# Shaping a helical minibinder against NusG

The target is the transcription termination/antitermination protein NusG from Clostridia incertae sedis: MADLVQPQWYVVHTYSGYENKVKANLEKIIENNGLEDMIQEISIPIEEAIEIKNNRRRTVQRKLLPGYVLVKMRMTEDSWYVVRNTRGVTGFVGGSRPTPLSETDFASIGQTQEIVRVDIEPGDEVRILAGPFKDWTGRVTEIDKQLKRIRVLVTMLKRELAIDLAYDEVVRIAD

The starting binder is a 65-residue minibinder: GVEEEIRSAVRDFAPVMMEIAREIEENEDDEELRRHLERSLAANFRALAIIIRLIMEEEARERAQ

The binder lays two helices across a largely nonpolar patch formed by the target's Val11, Leu65, Pro66, Tyr68 and Ile109. Charged target residues, including Glu47, Arg62, Arg97 and Asp105, line the rim. All structures and outcomes here come from a structure prediction model, and real binding may differ.

Each mutant is made from, and compared with, the working design, meaning the best one so far.

## The charged rim and the Pro66 loop

The binder's Glu23, in helix 1, forms a salt bridge with the target's Arg62. With Glu23→Ala, predicted binding is reduced. Alanine makes no steady contact, probably because it has neither the reach nor the charge to engage the arginine.

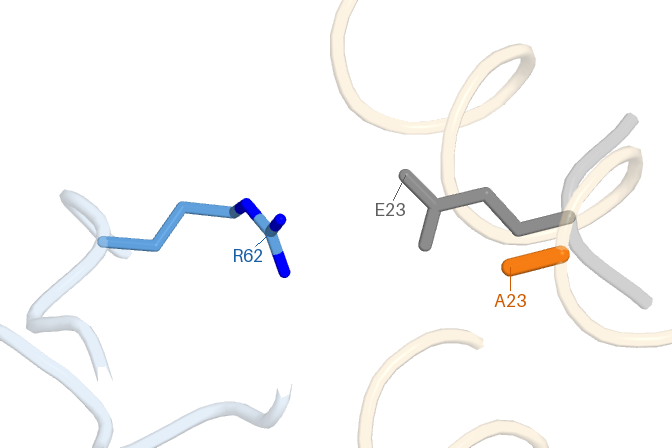
Glu23→Ala near Arg62, with the old side chain in gray, the new one in orange and the target in blue. Only one of the repeated predictions is pictured each time, with dashes for its possible hydrogen bonds; the discussion ignores those that don't recur across predictions.

Ser40→Asp/Arg53→His/Arg61→Glu alters helix 2, where Ser40 hydrogen-bonds to the target's Glu47, Arg53 pairs with its Asp105, and Arg61 hydrogen-bonds to its Thr99 and Arg97 backbone. This mutant is far less likely to bind, by the model. Asp40 gains a salt bridge to the target's Arg62 but sits beside the like-charged Glu47, while His53 and Glu61 lose touch with the target. Repulsion and lost polar bonds may both contribute.

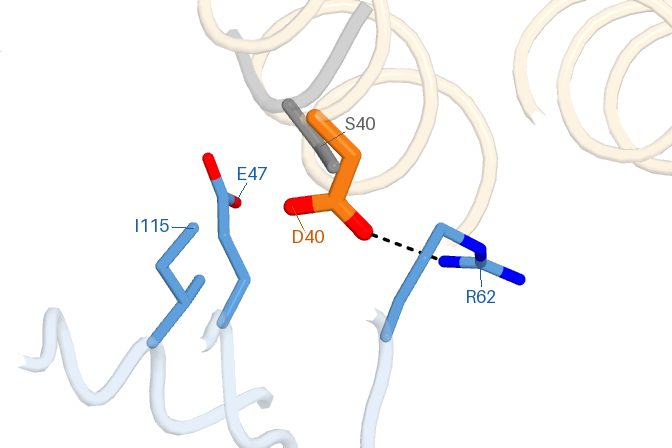
Ser40→Asp among the target's Glu47, Arg62 and Ile115.

Next comes Phe13→Ile/Ile20→Val/Ser40→Pro. Phe13 rests on the target's Leu65, Pro66 and Tyr68, Ile20 lies against its Arg62, and Ser40 bonds to its Glu47. Predicted binding falls sharply. Ile13 misses Pro66, Val20 only grazes Arg62, and Pro40 touches Glu47 without a hydrogen bond. Smaller side chains probably loosen the packing, and proline may also distort the helix.

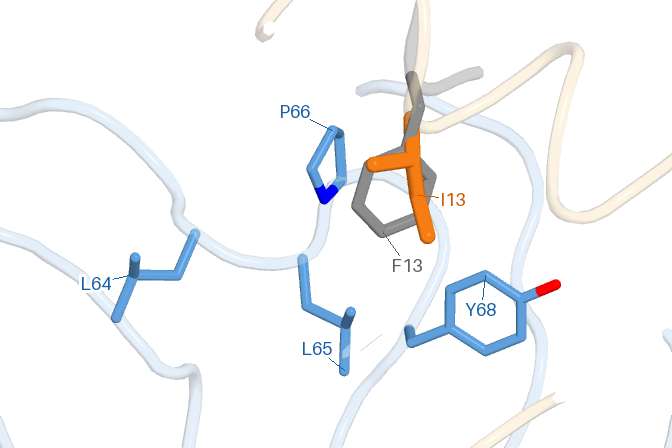
Phe13→Ile beside the target's Leu65, Pro66 and Tyr68.

Asp30→Gln changes a residue in the binder's connecting loop that has no steady target contact. Predicted binding is essentially unchanged. Gln30 also stays free, which may explain the indifference, although the binder's His36 shifts from the target's Ile115 to Val116 and its Arg39 gains a salt bridge to Glu114.

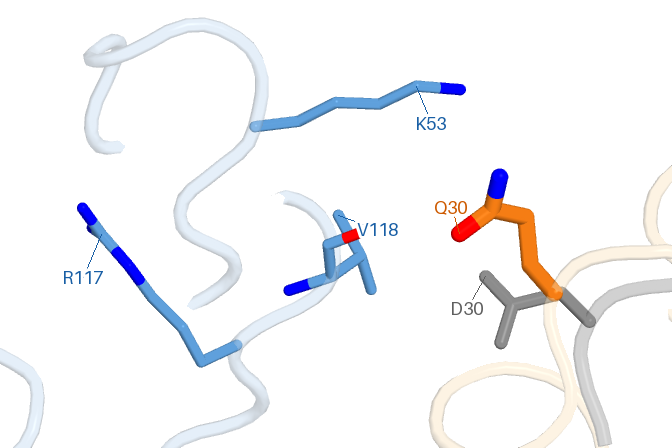
Asp30→Gln with the target's Lys53, Arg117 and Val118.

In Ala9→Leu/Asp12→Arg/Arg46→Lys, the original Ala9 sits against the target's Tyr68, Asp12 covers its Pro66 and Gly67, and Arg46 hydrogen-bonds to its Ser108. The model finds the mutant much less likely to bind and cannot place it with confidence. Bulkier residues at 9 and 12 might crowd the surface, but there are no reliable contacts to confirm this.

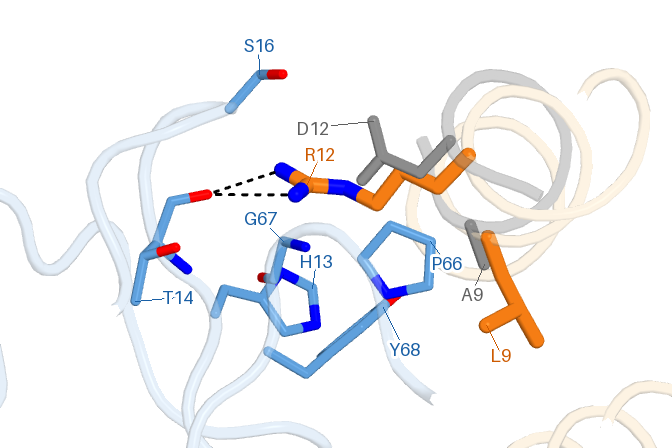
Asp12→Arg and Ala9→Leu near the target's His13, Pro66, Gly67 and Tyr68.

Leu33→Pro/Ala43→Pro/Arg61→Phe spans helix 2. Leu33 has no steady partner, Ala43 brushes the target's Glu47 and Leu64, and Arg61 bonds to its Arg97 backbone and Thr99, despite lying near Arg97's positive charge. Predicted binding is reduced. Phe61 leans on Arg97 without those bonds, and the prolines leave the contacts at their positions much as before. Since proline lacks a backbone NH, a weakened helix could matter as much as the lost bonds.

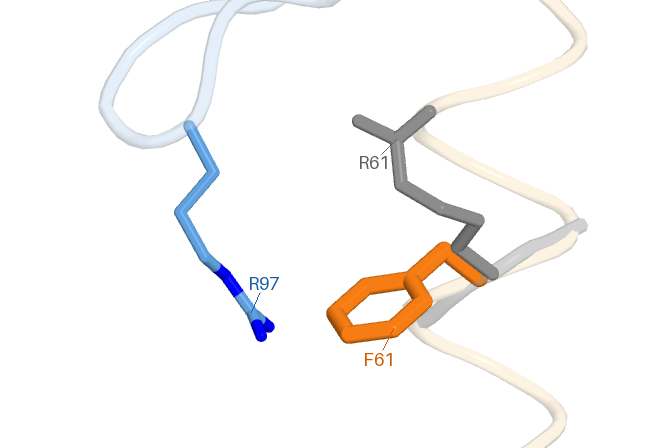
Arg61→Phe beside the target's Arg97, with the old binder overlaid on the new pose.

Phe13→Ile/Glu23→Lys/Gln65→Ile replaces the ring on the target's Leu65, Pro66 and Tyr68, the acid paired with its Arg62, and a terminal residue skimming its Arg97. By the model, binding becomes less likely. Ile13 retains only Tyr68, and neither Lys23 nor Ile65 holds a target contact. Isoleucine seems to cover the patch poorly, and lysine cannot pair with arginine, though their effects are not separated.

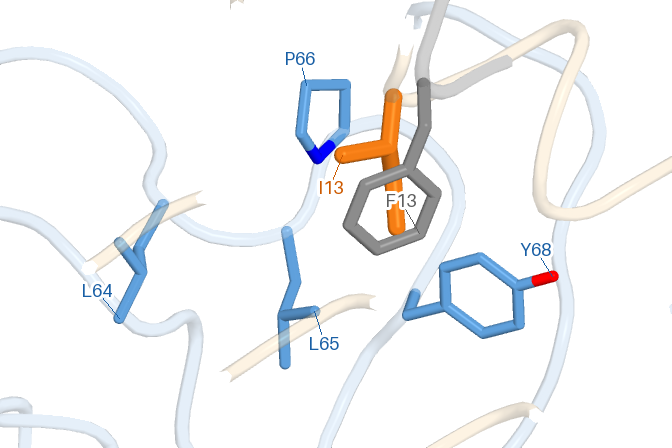
Phe13→Ile against the target's Leu64, Leu65, Pro66 and Tyr68.

## Around Leu64, His13 and Asp105

Ala47→Asn falls in the middle of helix 2, where alanine nestles against the target's Leu65 and Ile109. Predicted binding is improved, and this mutant becomes the working design. Asn47 keeps that packing and hydrogen-bonds to the backbone of the target's Leu64, while the binder's Arg46 gains a bond to the Ser108 backbone. A short amide probably suits this spot because it can satisfy a backbone polar group without displacing its nonpolar neighbors.

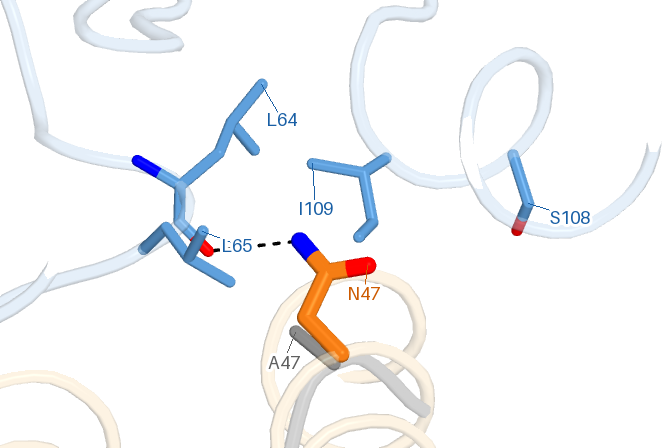
Ala47→Asn among the target's Leu64, Leu65, Ser108 and Ile109.

Ser8→Asp/Val10→Ile/Ala43→Leu involves a serine hydrogen-bonded to the target's His13, a valine with no steady contact, and an alanine just reaching the target's Leu64 and Gln113. The mutant is about as likely to bind, by the model. Asp8 rests on His13 without the bond, Ile10 stays free, and Leu43 packs against Leu64. These changes may be individually minor or may cancel.

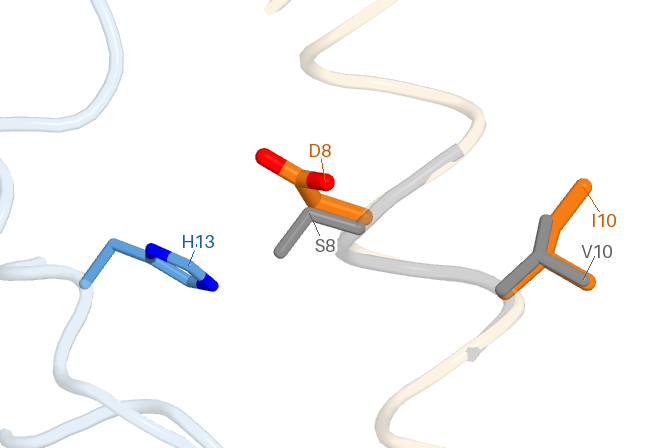
Ser8→Asp and Val10→Ile, shown with the target's His13.

Ser8→Asp alone tests the serine bonded to the target's His13. Predicted binding holds level. Aspartate again simply lies against the histidine, suggesting that the serine's bond is dispensable.

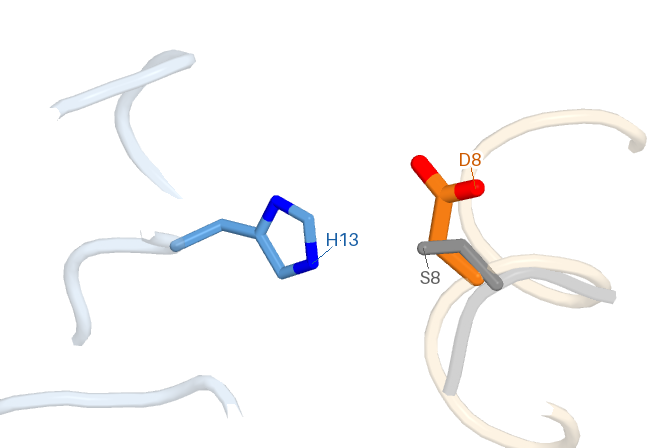
Ser8→Asp next to the target's His13.

Arg53→Ala changes the binder's salt-bridge partner for the target's Asp105. The model rates this mutant less likely to bind. Ala53 makes no steady contact, as was true of histidine earlier, so a long, positively charged side chain appears to matter here.

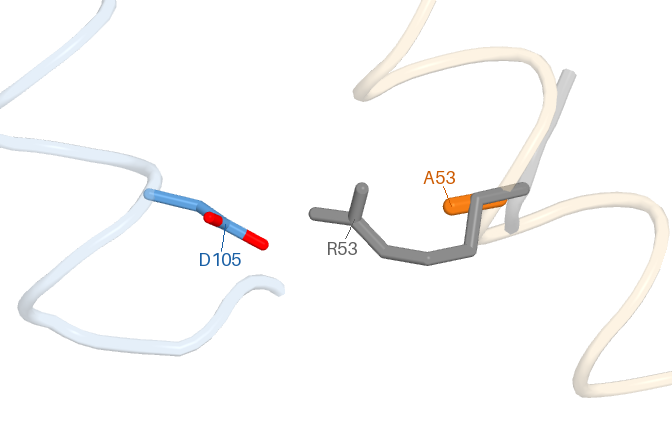
Arg53→Ala opposite the target's Asp105.

Ser8→Asp/Glu23→Gln/Asn44→Tyr touches both helices. Ser8 bonds to the target's His13, Glu23 pairs with its Arg62 but also lies near its acidic Glu51, and Asn44 only skims its Lys63, Leu64 and Pro66. Predicted binding improves, and all three substitutions enter the working design.

Tyr44 spreads over the target's Arg62, Lys63, Leu64 and Pro66 and hydrogen-bonds to the Lys63 backbone. Gln23 gives up both the salt bridge and the repulsion, Asp8 rests on His13, and the binder's Glu5 gains a bond to the target's Gly94 backbone. Tyrosine filling an underused surface is a plausible explanation, especially as Asp8 was neutral alone, but its contribution cannot be separated from that of Gln23.

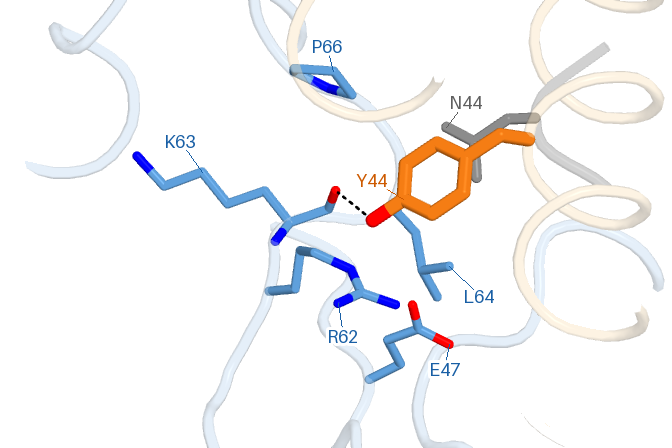
Asn44→Tyr beside the target's Arg62, Lys63, Leu64 and Pro66.

Asp8→Ala trims the side chain now lying on the target's His13. The model sees no real change in binding. Ala8 barely reaches the target's His13 and Tyr68, further evidence that this position contributes little.

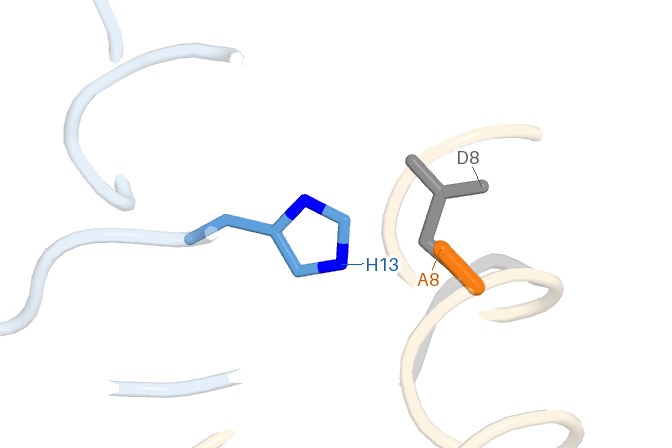
Asp8→Ala near the target's His13.

## The Gly94 loop and the periphery

In Glu5→Asp/Asp8→Asn/Arg35→Lys, the outgoing Glu5 bonds to the target's Gly94 backbone, Asp8 touches its His13, and Arg35 has no steady partner. Predicted binding stays about the same. Asp5 loses the bond, Asn8 makes only glancing contact, and Lys35 remains free, while the binder's His36 picks up the target's Gln113. Either the Gly94 bond matters little or that new contact offsets its loss.

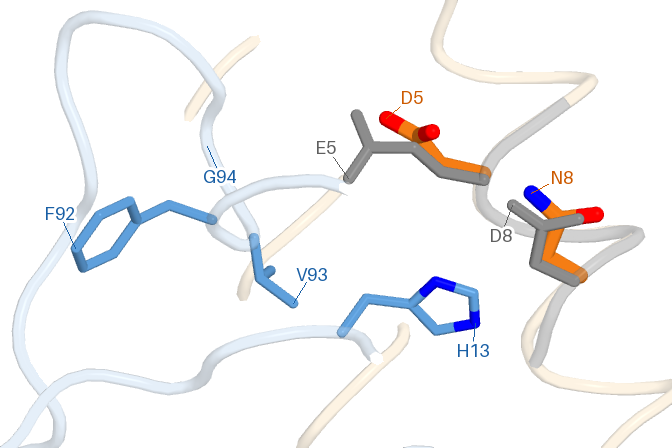
Glu5→Asp and Asp8→Asn with the target's His13, Phe92, Val93 and Gly94.

Val2→Ala/Glu5→Met/Glu58→Gly acts near both ends of the binder. Val2 has no steady contact, Glu5 bonds to the target's Gly94 backbone, and Glu58 presses against that same glycine. This mutant is more likely to bind, by the model, and takes over as the working design.

Ala2 stays free, and Met5 and Gly58 touch the target only lightly. The new hydrogen bonds are elsewhere, from the binder's Leu54 backbone to the target's Thr99 and from its Glu62 to the target's Ser96. Removing bulk or negative charge near Gly94 may let helix 2 settle against this loop, though no substitution is tested alone.

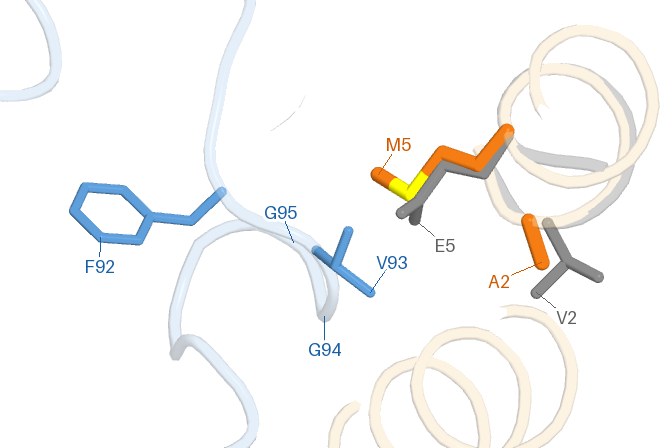
Glu5→Met and Val2→Ala, shown with the target's Phe92, Val93, Gly94 and Gly95.

Arg39→Leu replaces a helix 2 residue that grazes the target's Gln113 and Glu114. Predicted binding is unchanged. Leu39 just reaches Gln113, so the position is probably too peripheral for its charge to count.

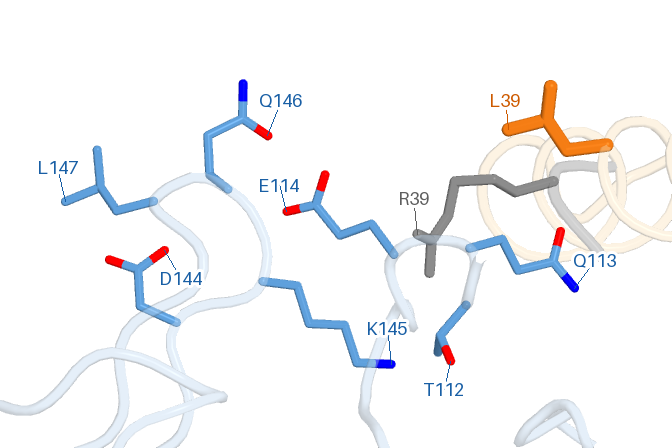
Arg39→Leu near the target's Thr112, Gln113 and Glu114.

For Glu32→Tyr/Arg39→Lys/Glu62→Asp, Glu32 currently has no steady partner, Arg39 brushes the target's Gln113 and Glu114, and Glu62 bonds to its Ser96. By the model, the likelihood of binding hardly moves. Tyr32 lands on the target's Val116, Leu129 and Asp168, and Lys39 rests on Gln113, while the shorter Asp62 loses the bond. The gains and the loss may balance, or these outlying contacts may carry little weight.

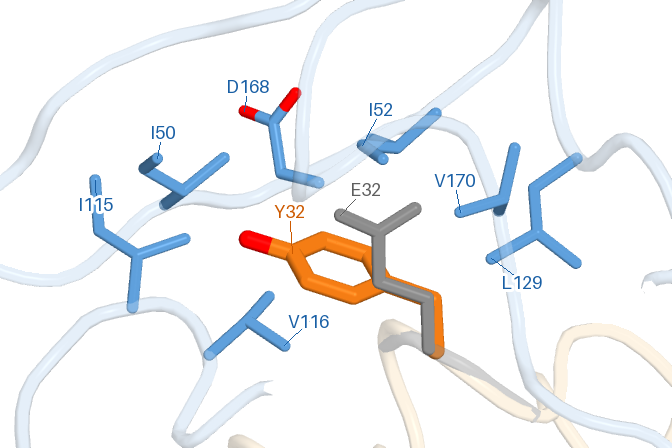
Glu32→Tyr near the target's Val116, Leu129 and Asp168, with the old binder overlaid on the new pose.

Asp12→Gln/Ile50→Pro/Glu57→Ser involves both helices. Asp12 hydrogen-bonds to the target's His13 and lies on its Gly67, Ile50 packs against its Asp105 and Ile109, and Glu57 skims its Thr99. Predicted binding is reduced. Gln12 bonds to the target's Ser16 instead, and Pro50 and Ser57 keep the same neighbors, but the bond from the binder's Leu54 backbone to Thr99 disappears. Proline may disturb helix 2, although the switch at position 12 could also contribute.

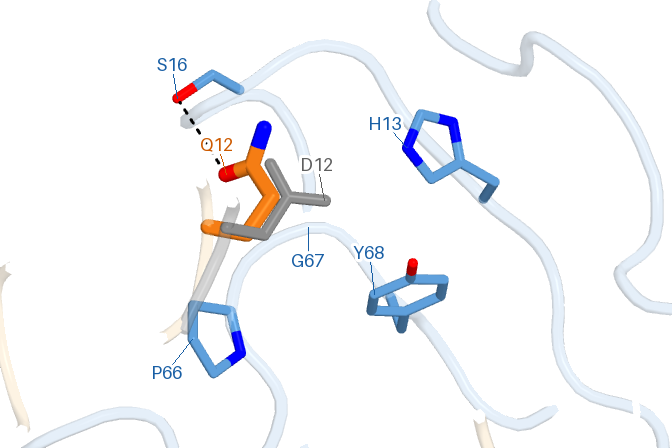
Asp12→Gln among the target's His13, Ser16 and Gly67.

## What the target favors

The best design overall carries Val2→Ala/Glu5→Met/Ser8→Asp/Glu23→Gln/Asn44→Tyr/Ala47→Asn/Glu58→Gly. The model is confident of its interface and finds it far more likely to bind than the starting binder.

Its sequence is: GAEEMIRDAVRDFAPVMMEIARQIEENEDDEELRRHLERSLAAYFRNLAIIIRLIMEGEARERAQ

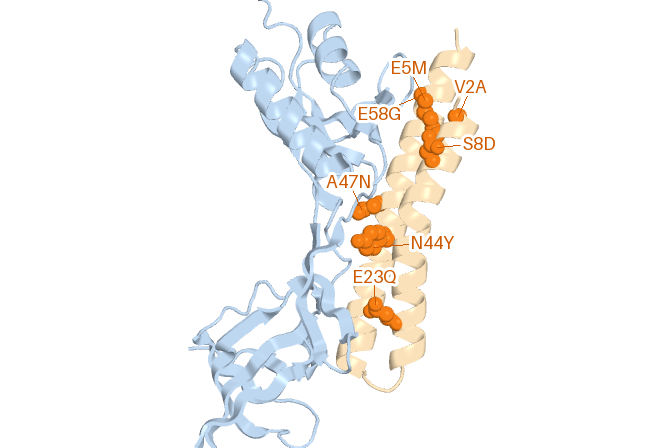
The final complex, with the target in pale blue, the binder in pale orange and the side chains that differ from the start as orange spheres.

The predictions favor a nonpolar core, with the binder's Phe13, Ile50, Ile51 and Leu54 covering the target's Val11, Leu65, Pro66, Tyr68, Val93 and Ile109, and its Val16 and Ile20 lying along Arg62. Beside that core, they favor side chains that both pack and bond to the target's backbone: a short amide at binder position 47 for Leu64 and, less certainly, tyrosine at 44 for Lys63.

At the rim, the model prefers the binder's Arg53 opposite the target's Asp105. The best design also keeps Asp12, Ser40, Arg46 and Arg61 as hydrogen-bonding partners for the target's His13, Glu47, Ser108 and Thr99, though none was tested alone. Binder position 23 accommodates glutamate or, alongside Tyr44, glutamine, and a small residue at 58 may help near the target's Gly94. Positions 8, 30 and 39 appear tolerant.

The predictions argue against shortening Arg53 or replacing Glu23 with alanine. On the weaker evidence of combined substitutions, they also discourage proline in helix 2, smaller side chains at binder positions 13 and 20, added bulk at 9 and 12, and an acid at 40 facing the target's Glu47.